The target was a bacterial cyclophilin-like domain-containing protein.

Target sequence: MLKVKIDSVDVSVLWEKNESVEALRTIACKAPVNISTKMYGGFEQVGELGTALPHSDTEITSAPGDILLYCGSMIVLFYGKNTWSYTRLGRITGKTPEELKELLGKEHVTVSITSENTEK

Starting nanobody, numbered sequentially along the chain: EVQLVESGGGLVQPGGSLRLSCAASGFDFDFAIMSWVRQAPGKGLEWVATIFPFGSKTDYVDSVKGRFTISRDNAKKSLYLQMNSLRAEDTAVYYCAKARRGNGRLTIEYRGQGTLVTVSS

Co-folded model of the target and the binder:
């Protein structure tokens, strides 16, 4: 199971079942994935993963809480709406749009992705 | 403050080559979508090529595919356009541009003052 922290806040995520998420899980099993992000456009935080993942980009209109893959190598955490070419990774659950804006509506955040599952 | 400074334009014969450079400052170059656009005499702006952050993707207008190569050096905050097999119809002022993505399209957010490329016998 992939676990996510944003600026030391634990968040619940409903992950997609696709090749991109499986590749991310494989990376996180080897070591924690730590990402420094930057605000873009007032609706998202963008950060580089440091490696490319398999991706199947389509036109997506984001919603608050969406976690999307941009250009195969950048992770994007949304607190607003934008339409662009992305691959879905997951969605933050259990937070209102207002709470997401409070958490993500900053100049930058640090995102930590770790695996707590024993792989088999 | 965003600054984009192009260089490398000049007079060249058909079939020749030029390399354009663009020095960028005042924004996070690494995460920027960068483009080259051009304006031929008496014409509107034409999109030429785009390079996405970290060089993750490149796109070209059909008329330059196979002849032009867009590249970036994030350490030097520089954008490049290698132009080979130049033709008279490539004569234009070439602009370095910082693009913005949203609503399913790219739009020019900033551009430089341009560098003139003249392809003539």
């Amino acid at each position: 199971m992939l676990k996510v922290k944003i600026d030391s806040v634990d968040v619940s995520v409903l992950w997609e079942k696709n090749e991109s998420v499986e590749a991310l899980r494989t990376i996180a099993c080897k070591a924690p994935v730590n990402i420094s992000t930057k605000m873009y456009g007032g609706f998202e935080q963008v950060g580089e993963l440091g490696t490319a993942l398999p991706h199947s980009d389509t036109e997506i209109t984001s919603a608050p809480g969406d976690i999307l893959l941009y250009c195969g190598s950048m992770i994007v955490l949304f607190y607003g709406k934008n339409t662009w070419s992305y691959t879905r990774l997951g969605r933050i659950t259990g937070k209102t749009p207002e709470e997401l804006k409070e958490l993500l509506g900053k100049e930058h955040v640090t995102v930590s992705i770790t695996s707590e599952n024993t792989e088999k | 403050e965003v600054q984009l400074v192009e260089s490398g334009g000049g007079l060249v014969q058909p079939g020749g080559s030029l390399r354009l450079s663009c020095a960028a400052s005042g924004f996070d170059f690494d995460f920027a979508i960068m483009s080259w656009v051009r304006q031929a005499p008496g014409k509107g702006l034409e999109w030429v090529a785009t390079i996405f952050p970290f060089g993750s993707k490149t796109d070209y207008v059909d008329s330059v595919k196979g002849r032009f190569t867009i590249s970036r050096d994030n350490a030097k905050k520089s954008l490049y356009l290698q132009m080979n097999s130049l033709r008279a119809e490539d004569t234009a002022v070439y602009y370095c541009a910082k693009a913005r993505r949203g609503n399913g399209r790219l739009t020019i957010e900033y551009r430089g003052q341009g560098t003139l490329v003249t392809v003539s016998s």

All structures and outcomes described here were predicted by computation, and none was measured.

The first variant carried Phe52Met in the nanobody's CDR2, where the phenylalanine had rested against target Cys71 and Trp84. Incorporating the mutation was predicted to reduce affinity. The model could not place this variant reliably, so the methionine's contacts were unknown. A flexible chain may have been a poor substitute for a flat ring beside the target's tryptophan. The starting design remained the template, the best design so far and the basis for the next variant.

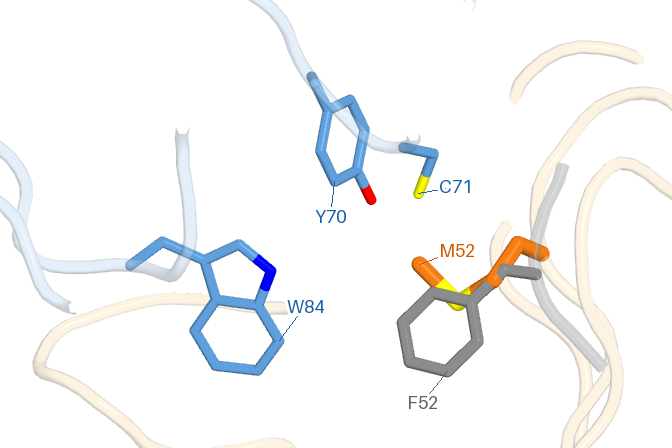
Phe52Met beside target Tyr70, Cys71 and Trp84, with the old side chain in gray, the new one in orange and target residues in blue. Here and below, any dashes link polar atoms that lie close in one sampled model; the text counts only contacts that most of the models share.

Phe54Tyr in CDR2 was paired with Gly104Asp in CDR3. Phe54 had lain against target Glu48 and Met74, while Gly104 had shared a backbone hydrogen bond with target Thr83. Per the model, binding moved sharply downward relative to the template. No dependable pose emerged. An added hydroxyl and a negative charge might each have been costly on a surface bearing several glutamates, but their effects could not be separated.

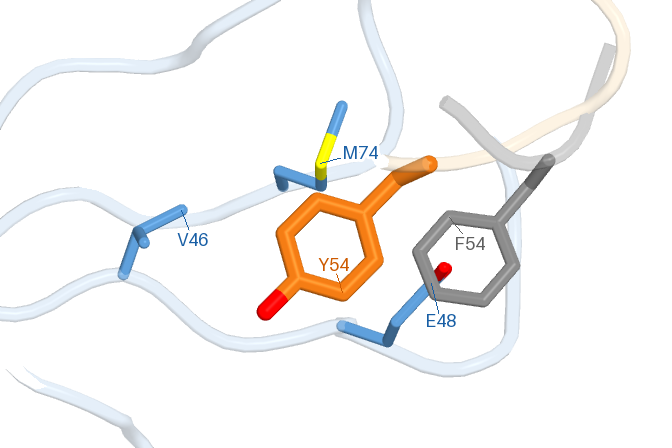
Phe54Tyr with target Val46, Glu48 and Met74.

Arg100Gly and Arg101Tyr changed adjacent CDR3 residues. Arg100 had only grazed target Tyr40. Arg101 had packed against target Tyr40, Tyr70 and Trp84, formed a salt bridge with Glu44, and hydrogen-bonded to Tyr70, Tyr86 and, through its backbone, Tyr40. The variant showed greatly reduced predicted binding. Its binding mode was uncertain. Losing the Arg101 network was a plausible cause, although glycine could also have loosened the loop.

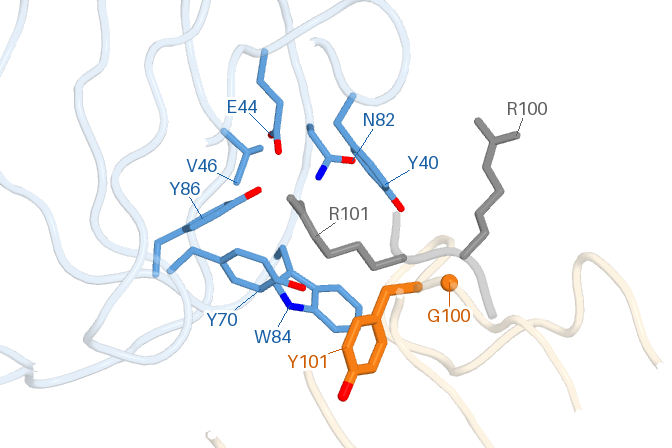
Arg100Gly and Arg101Tyr laid onto the template's pose, with target Tyr40, Glu44, Tyr70, Trp84 and Tyr86.

Gly104Tyr added a large side chain where the binder had offered only a backbone hydrogen bond to target Thr83. With this mutation, binding was expected to be comparable, and the template kept its glycine. The tyrosine preserved the backbone bond and lay against target Glu59, Trp84 and Ser85. There seemed to be room for a ring, but the extra contact brought no evident benefit.

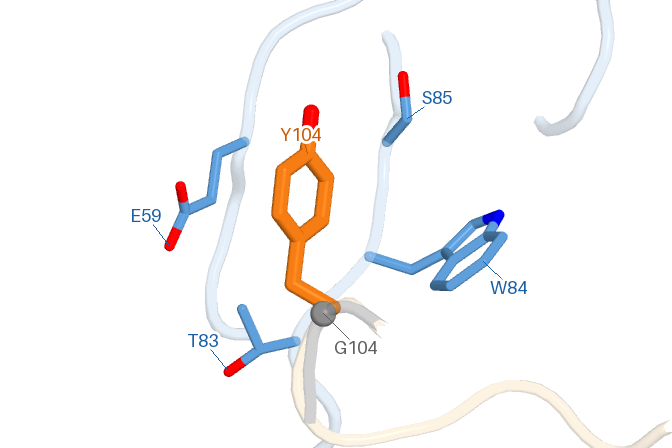
Gly104Tyr with target Glu59, Thr83, Trp84 and Ser85.

Arg101Tyr was then made alone, replacing the arginine that paired with target Glu44 amid the target's aromatic rings. Incorporating it was predicted to reduce affinity severely. The model found no convincing placement. Tyrosine can stack and form hydrogen bonds, but it lacks the positive charge and multiple donors of a guanidinium group, which probably suited this site. A large loss thus did not require the accompanying Arg100Gly.

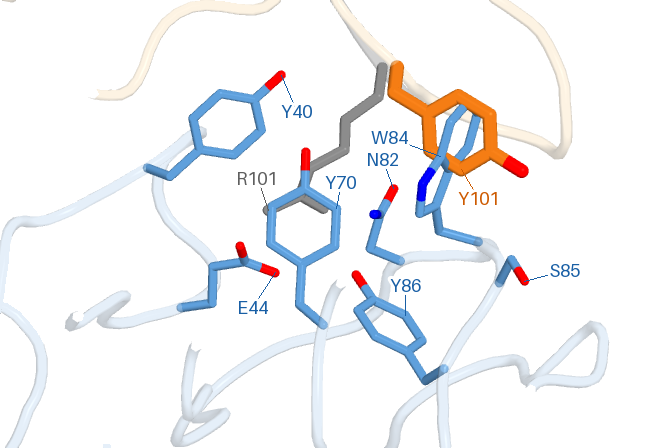
Arg101Tyr laid onto the template's pose, with target Tyr40, Glu44, Tyr70, Trp84 and Tyr86.

Ile33Phe in CDR1 came with Pro53Tyr in CDR2. Ile33 had brushed target Tyr70, and Pro53 had sat against target Met74. Modelled binding fell far below that of the template. The new contacts could not be assigned with confidence. Either ring may have crowded the interface, and removing the proline may have altered the shape of CDR2.

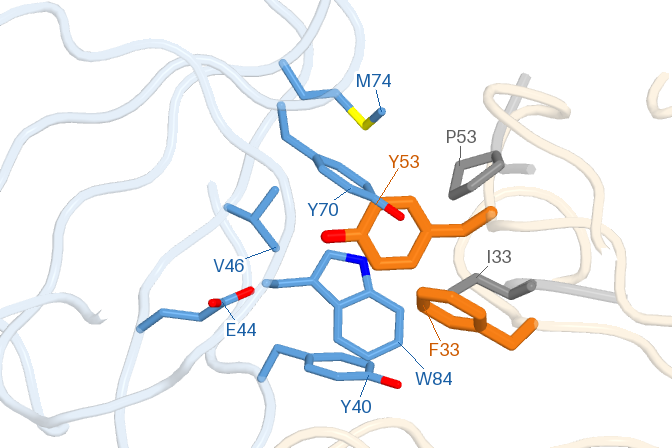
Ile33Phe and Pro53Tyr with target Tyr40, Glu44, Val46, Tyr70, Met74 and Trp84.

Phe31Ile and Phe52Leu exchanged two rings for branched aliphatic side chains. Phe31, in CDR1, had covered target Val46, Gly47 and Met74, and Phe52 had met target Cys71 and Trp84. This variant showed much weaker binding in the prediction. It had no well-defined pose. Both replacements were hydrophobic, which suggested that size or flatness also mattered at one or both positions.

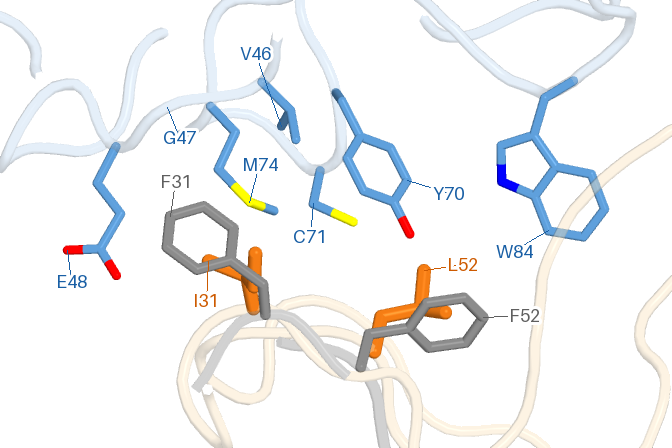
Phe31Ile and Phe52Leu with target Val46, Gly47, Cys71, Met74 and Trp84.

Ile33Phe was next combined with Phe52Tyr, altering the light contact with target Tyr70 and the packing against target Cys71 and Trp84, respectively. With both mutations made, binding was expected to be far poorer. The complex could not be modelled reliably. Both variants containing Phe33 had fared badly, hinting at limited room there, though that mutation was never tested alone.

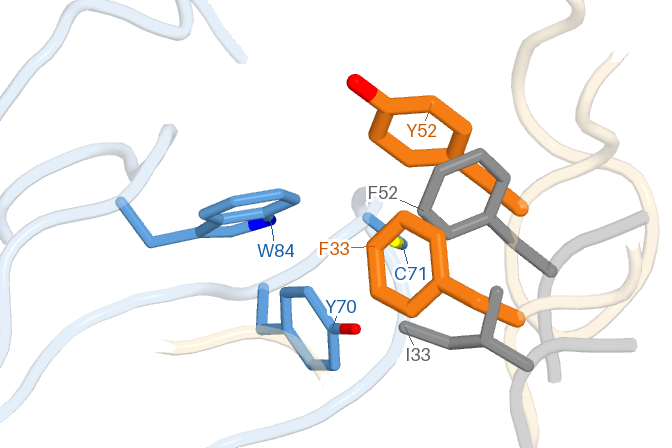
Ile33Phe and Phe52Tyr with target Tyr70, Cys71 and Trp84.

Phe31Tyr and Phe52Tyr added a hydroxyl to each of two binder rings, the first lying on target Val46, Gly47 and Met74 and the second on target Cys71 and Trp84. Incorporating the pair was predicted to boost affinity, and this variant became the template. Tyr31 kept target Val46 and Gly47, lost its packing on Met74 and hydrogen-bonded to the backbone of Glu48. Tyr52 retained its partners and also reached target Tyr70. Elsewhere, binder Asn103 gained a backbone hydrogen bond to target Asn82. The tyrosines probably extended the interface while preserving aromatic packing, but neither could be credited alone.

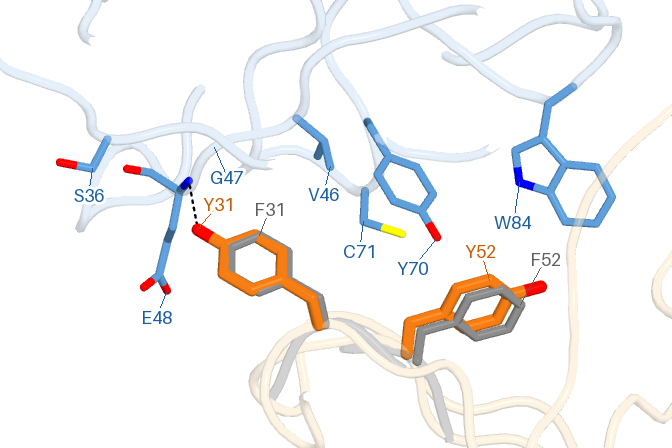
Phe31Tyr and Phe52Tyr with target Val46, Gly47, Glu48, Tyr70, Cys71 and Trp84.

Tyr52Arg was tried with Arg105Lys in CDR3. Tyr52 had nestled against target Tyr70, Cys71 and Trp84, whereas Arg105 had only skimmed Trp84. According to the model, binding dropped steeply from the new template. No trustworthy pose was obtained. Putting a charge in place of a packed ring seemed the likelier cause than the conservative change at the periphery, although the two were not separated.

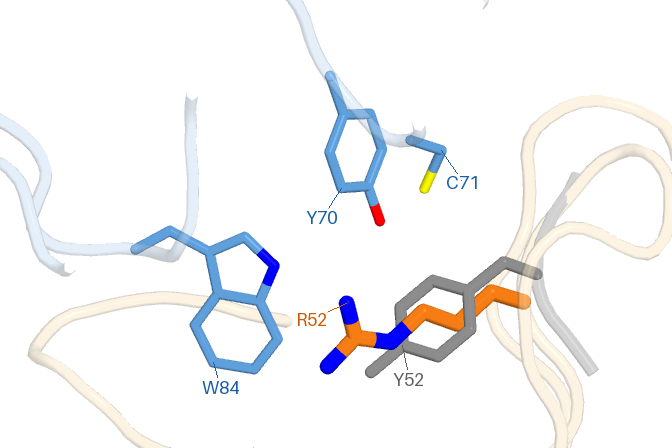
Tyr52Arg with target Tyr70, Cys71 and Trp84.

Phe54Arg and Arg101Phe swapped residue types between CDR2 and CDR3. In this template Phe54 had leaned on target Glu48, and Arg101 had held its salt bridge to target Glu44 and its hydrogen bonds to the target's tyrosines. The variant showed greatly reduced computed binding. Its position on the target was unresolved. Phenylalanine could supply none of the polar side-chain bonds of Arg101, and an arginine near target Glu48 apparently did not compensate.

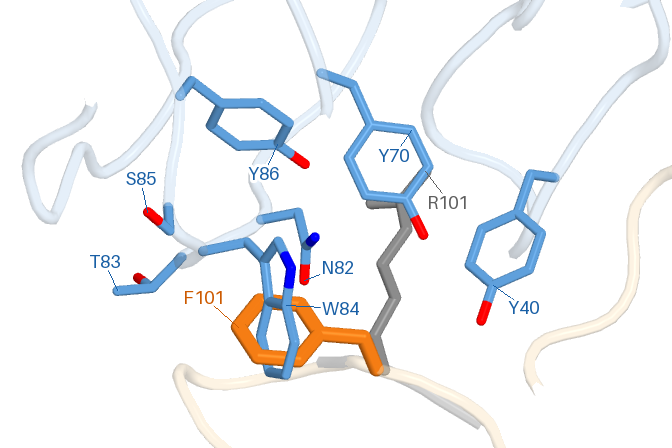
Arg101Phe laid onto the template's pose, with target Tyr40, Tyr70, Trp84 and Tyr86.

Tyr31Lys was combined with Asn103His. Tyr31 had covered target Val46 and Gly47 and bonded to the Glu48 backbone, while Asn103 in CDR3 had made a backbone hydrogen bond to target Asn82. With these mutations, binding was expected to be much poorer. The model settled on no reliable arrangement. Lysine probably could not reproduce the broad face of the ring, and histidine may have disturbed the CDR3 turn.

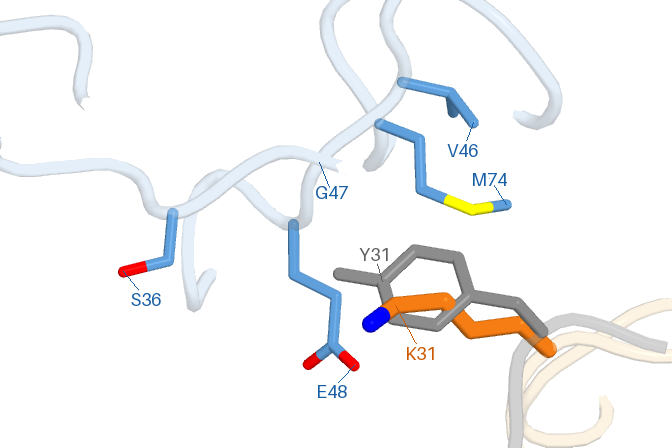
Tyr31Lys with target Ser36, Val46, Gly47, Glu48 and Met74.

Pro53Ser replaced the CDR2 proline that had rested on target Met74. Incorporating it was predicted to cut affinity sharply. Serine still touched Met74, but other contacts shifted. Binder Tyr31 picked up target Lys38 while losing Gly47 and its bond to the Glu48 backbone, and binder Asn103 lost its bond to target Asn82. Because proline restricts the backbone, it may have helped hold the surrounding loops in register with the target.

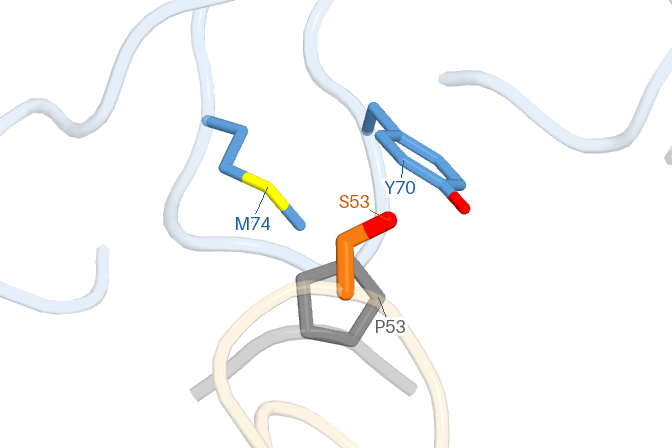
Pro53Ser with target Tyr70 and Met74.

Ser56Ala removed a hydroxyl from a CDR2 residue in marginal contact with target Cys71, Ser73 and Met74. Per the model, binding moved upward, and the mutation joined the two tyrosines in the template. Alanine touched the same residues just as lightly, so the contacts did not explain the gain. A methyl group may have been easier than a hydroxyl to shield from water beside the target's sulfur-containing side chains.

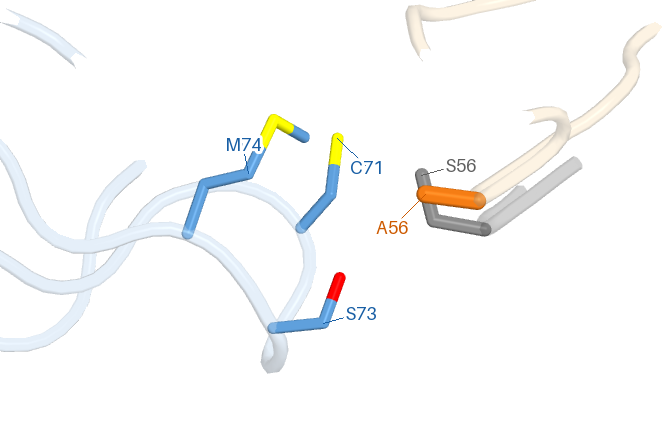
Ser56Ala with target Cys71, Ser73 and Met74.

Arg101Tyr was made on this updated template, in which the arginine still engaged target Tyr40, Glu44, Tyr70, Trp84 and Tyr86. The variant showed far weaker predicted binding. This time its contacts could be read. Tyr101 kept the backbone bond to target Tyr40 and the packing against Tyr40, Tyr70 and Trp84. However, a hydrogen bond replaced the salt bridge to target Glu44, the bonds to Tyr70 and Tyr86 disappeared, and binder Tyr52 no longer packed against target Trp84. Filling the site was apparently insufficient without arginine's charge and hydrogen bonds.

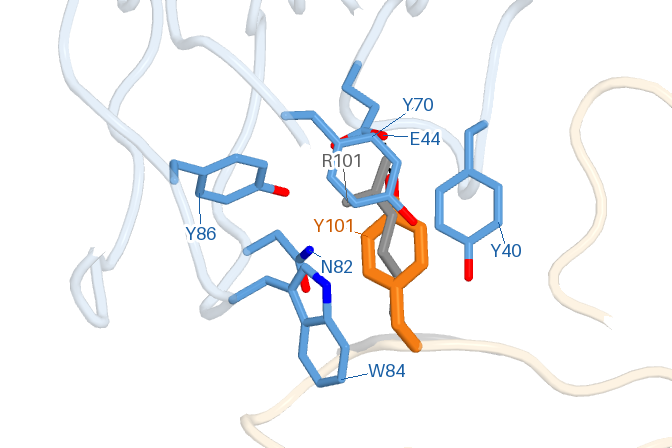
Arg101Tyr with target Tyr40, Glu44, Tyr70, Asn82, Trp84 and Tyr86.

Tyr52Phe and Ala56Asp were introduced together in CDR2. Tyr52 had contacted target Tyr70, Cys71 and Trp84, and Ala56 had lain just within reach of target Cys71, Ser73 and Met74. With the pair in place, binding was expected to be far poorer. No credible pose was found. Since the starting design had accommodated Phe52, suspicion fell mainly on a carboxylate beside a largely nonpolar patch, though the lost hydroxyl may have contributed.

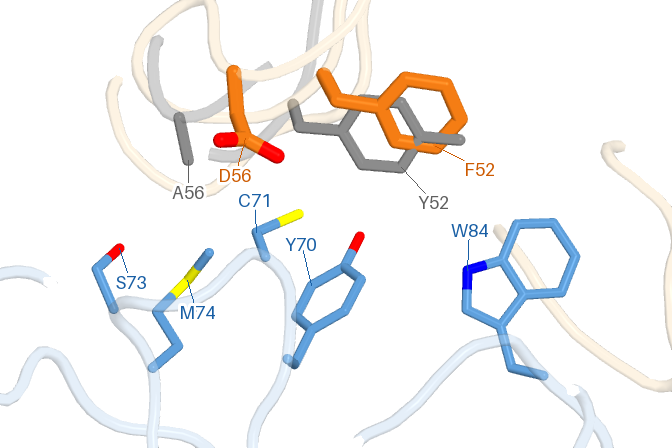
Tyr52Phe and Ala56Asp with target Tyr70, Cys71, Ser73, Met74 and Trp84.

Arg100Phe replaced the CDR3 arginine that had made only glancing contact with target Tyr40. Incorporating it was predicted to boost affinity greatly, and the mutation was kept. The new ring packed against target Tyr40, Gly41 and Phe43, and binder Tyr31 regained target Met74. Phenylalanine probably covered an aromatic patch that the flexible, charged arginine had left mostly unused.

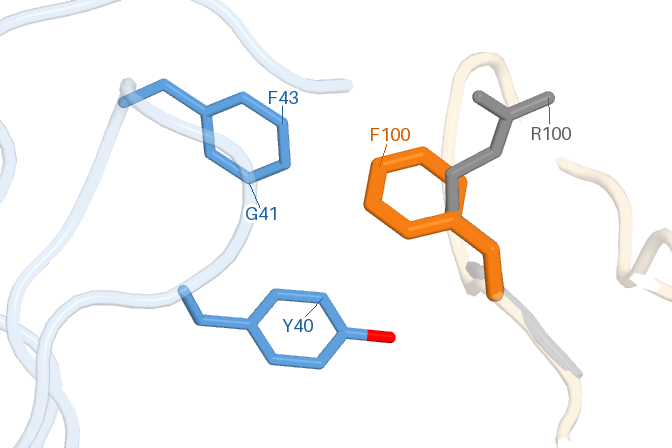
Arg100Phe with target Tyr40, Gly41 and Phe43.

The best design overall carried Phe31Tyr, Phe52Tyr, Ser56Ala and Arg100Phe. It was predicted to bind far better than the starting nanobody, and its interface was modelled with confidence.

Final sequence: EVQLVESGGGLVQPGGSLRLSCAASGFDFDYAIMSWVRQAPGKGLEWVATIYPFGAKTDYVDSVKGRFTISRDNAKKSLYLQMNSLRAEDTAVYYCAKAFRGNGRLTIEYRGQGTLVTVSS

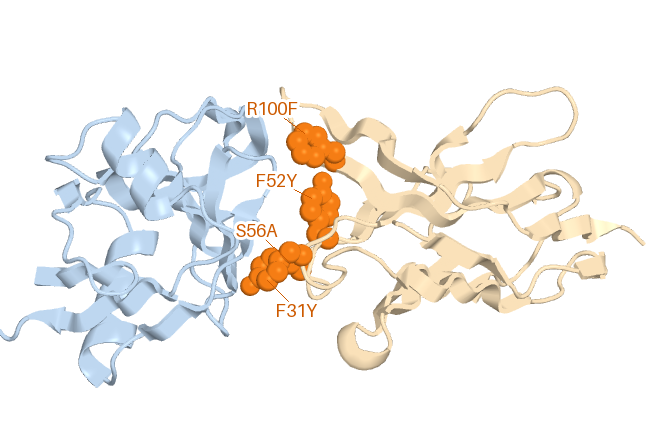
The whole final complex, with the target in pale blue, the binder in pale orange and the side chains changed by Phe31Tyr, Phe52Tyr, Ser56Ala and Arg100Phe as orange spheres.

The predictions favored a binder with one anchoring arginine amid mostly aromatic contacts. In CDR3, Arg101 paired with target Glu44, bonded to target Tyr70 and Tyr86, and lay among the target's rings, while position 100 was better served by phenylalanine against target Tyr40, Gly41 and Phe43. Binder Asn103 and Gly104 made backbone hydrogen bonds with target Asn82 and Thr83, and binder Leu106 rested on target Trp84. Position 104 accepted tyrosine without gain.

In CDR1 and CDR2, the model preferred tyrosines at 31 and 52, taken as a pair. The first covered target Lys38, Val46, Gly47 and Met74 and bonded to the Glu48 backbone, and the second met target Tyr70, Cys71 and Trp84. It also favored proline at 53 and a small, nonpolar alanine at 56, which packed against target Cys71 in the final complex. Binder Phe54 remained against target Glu48 and Met74.

The clearest changes to avoid, each predicted to weaken binding on its own, were tyrosine at 101, serine at 53 and methionine at 52. The predictions also argued against aliphatic replacements at 31 and 52, a bulky ring at 33, and new charges at 31, 52, 54, 56 or 104, though less firmly, because those mutations appeared only in pairs.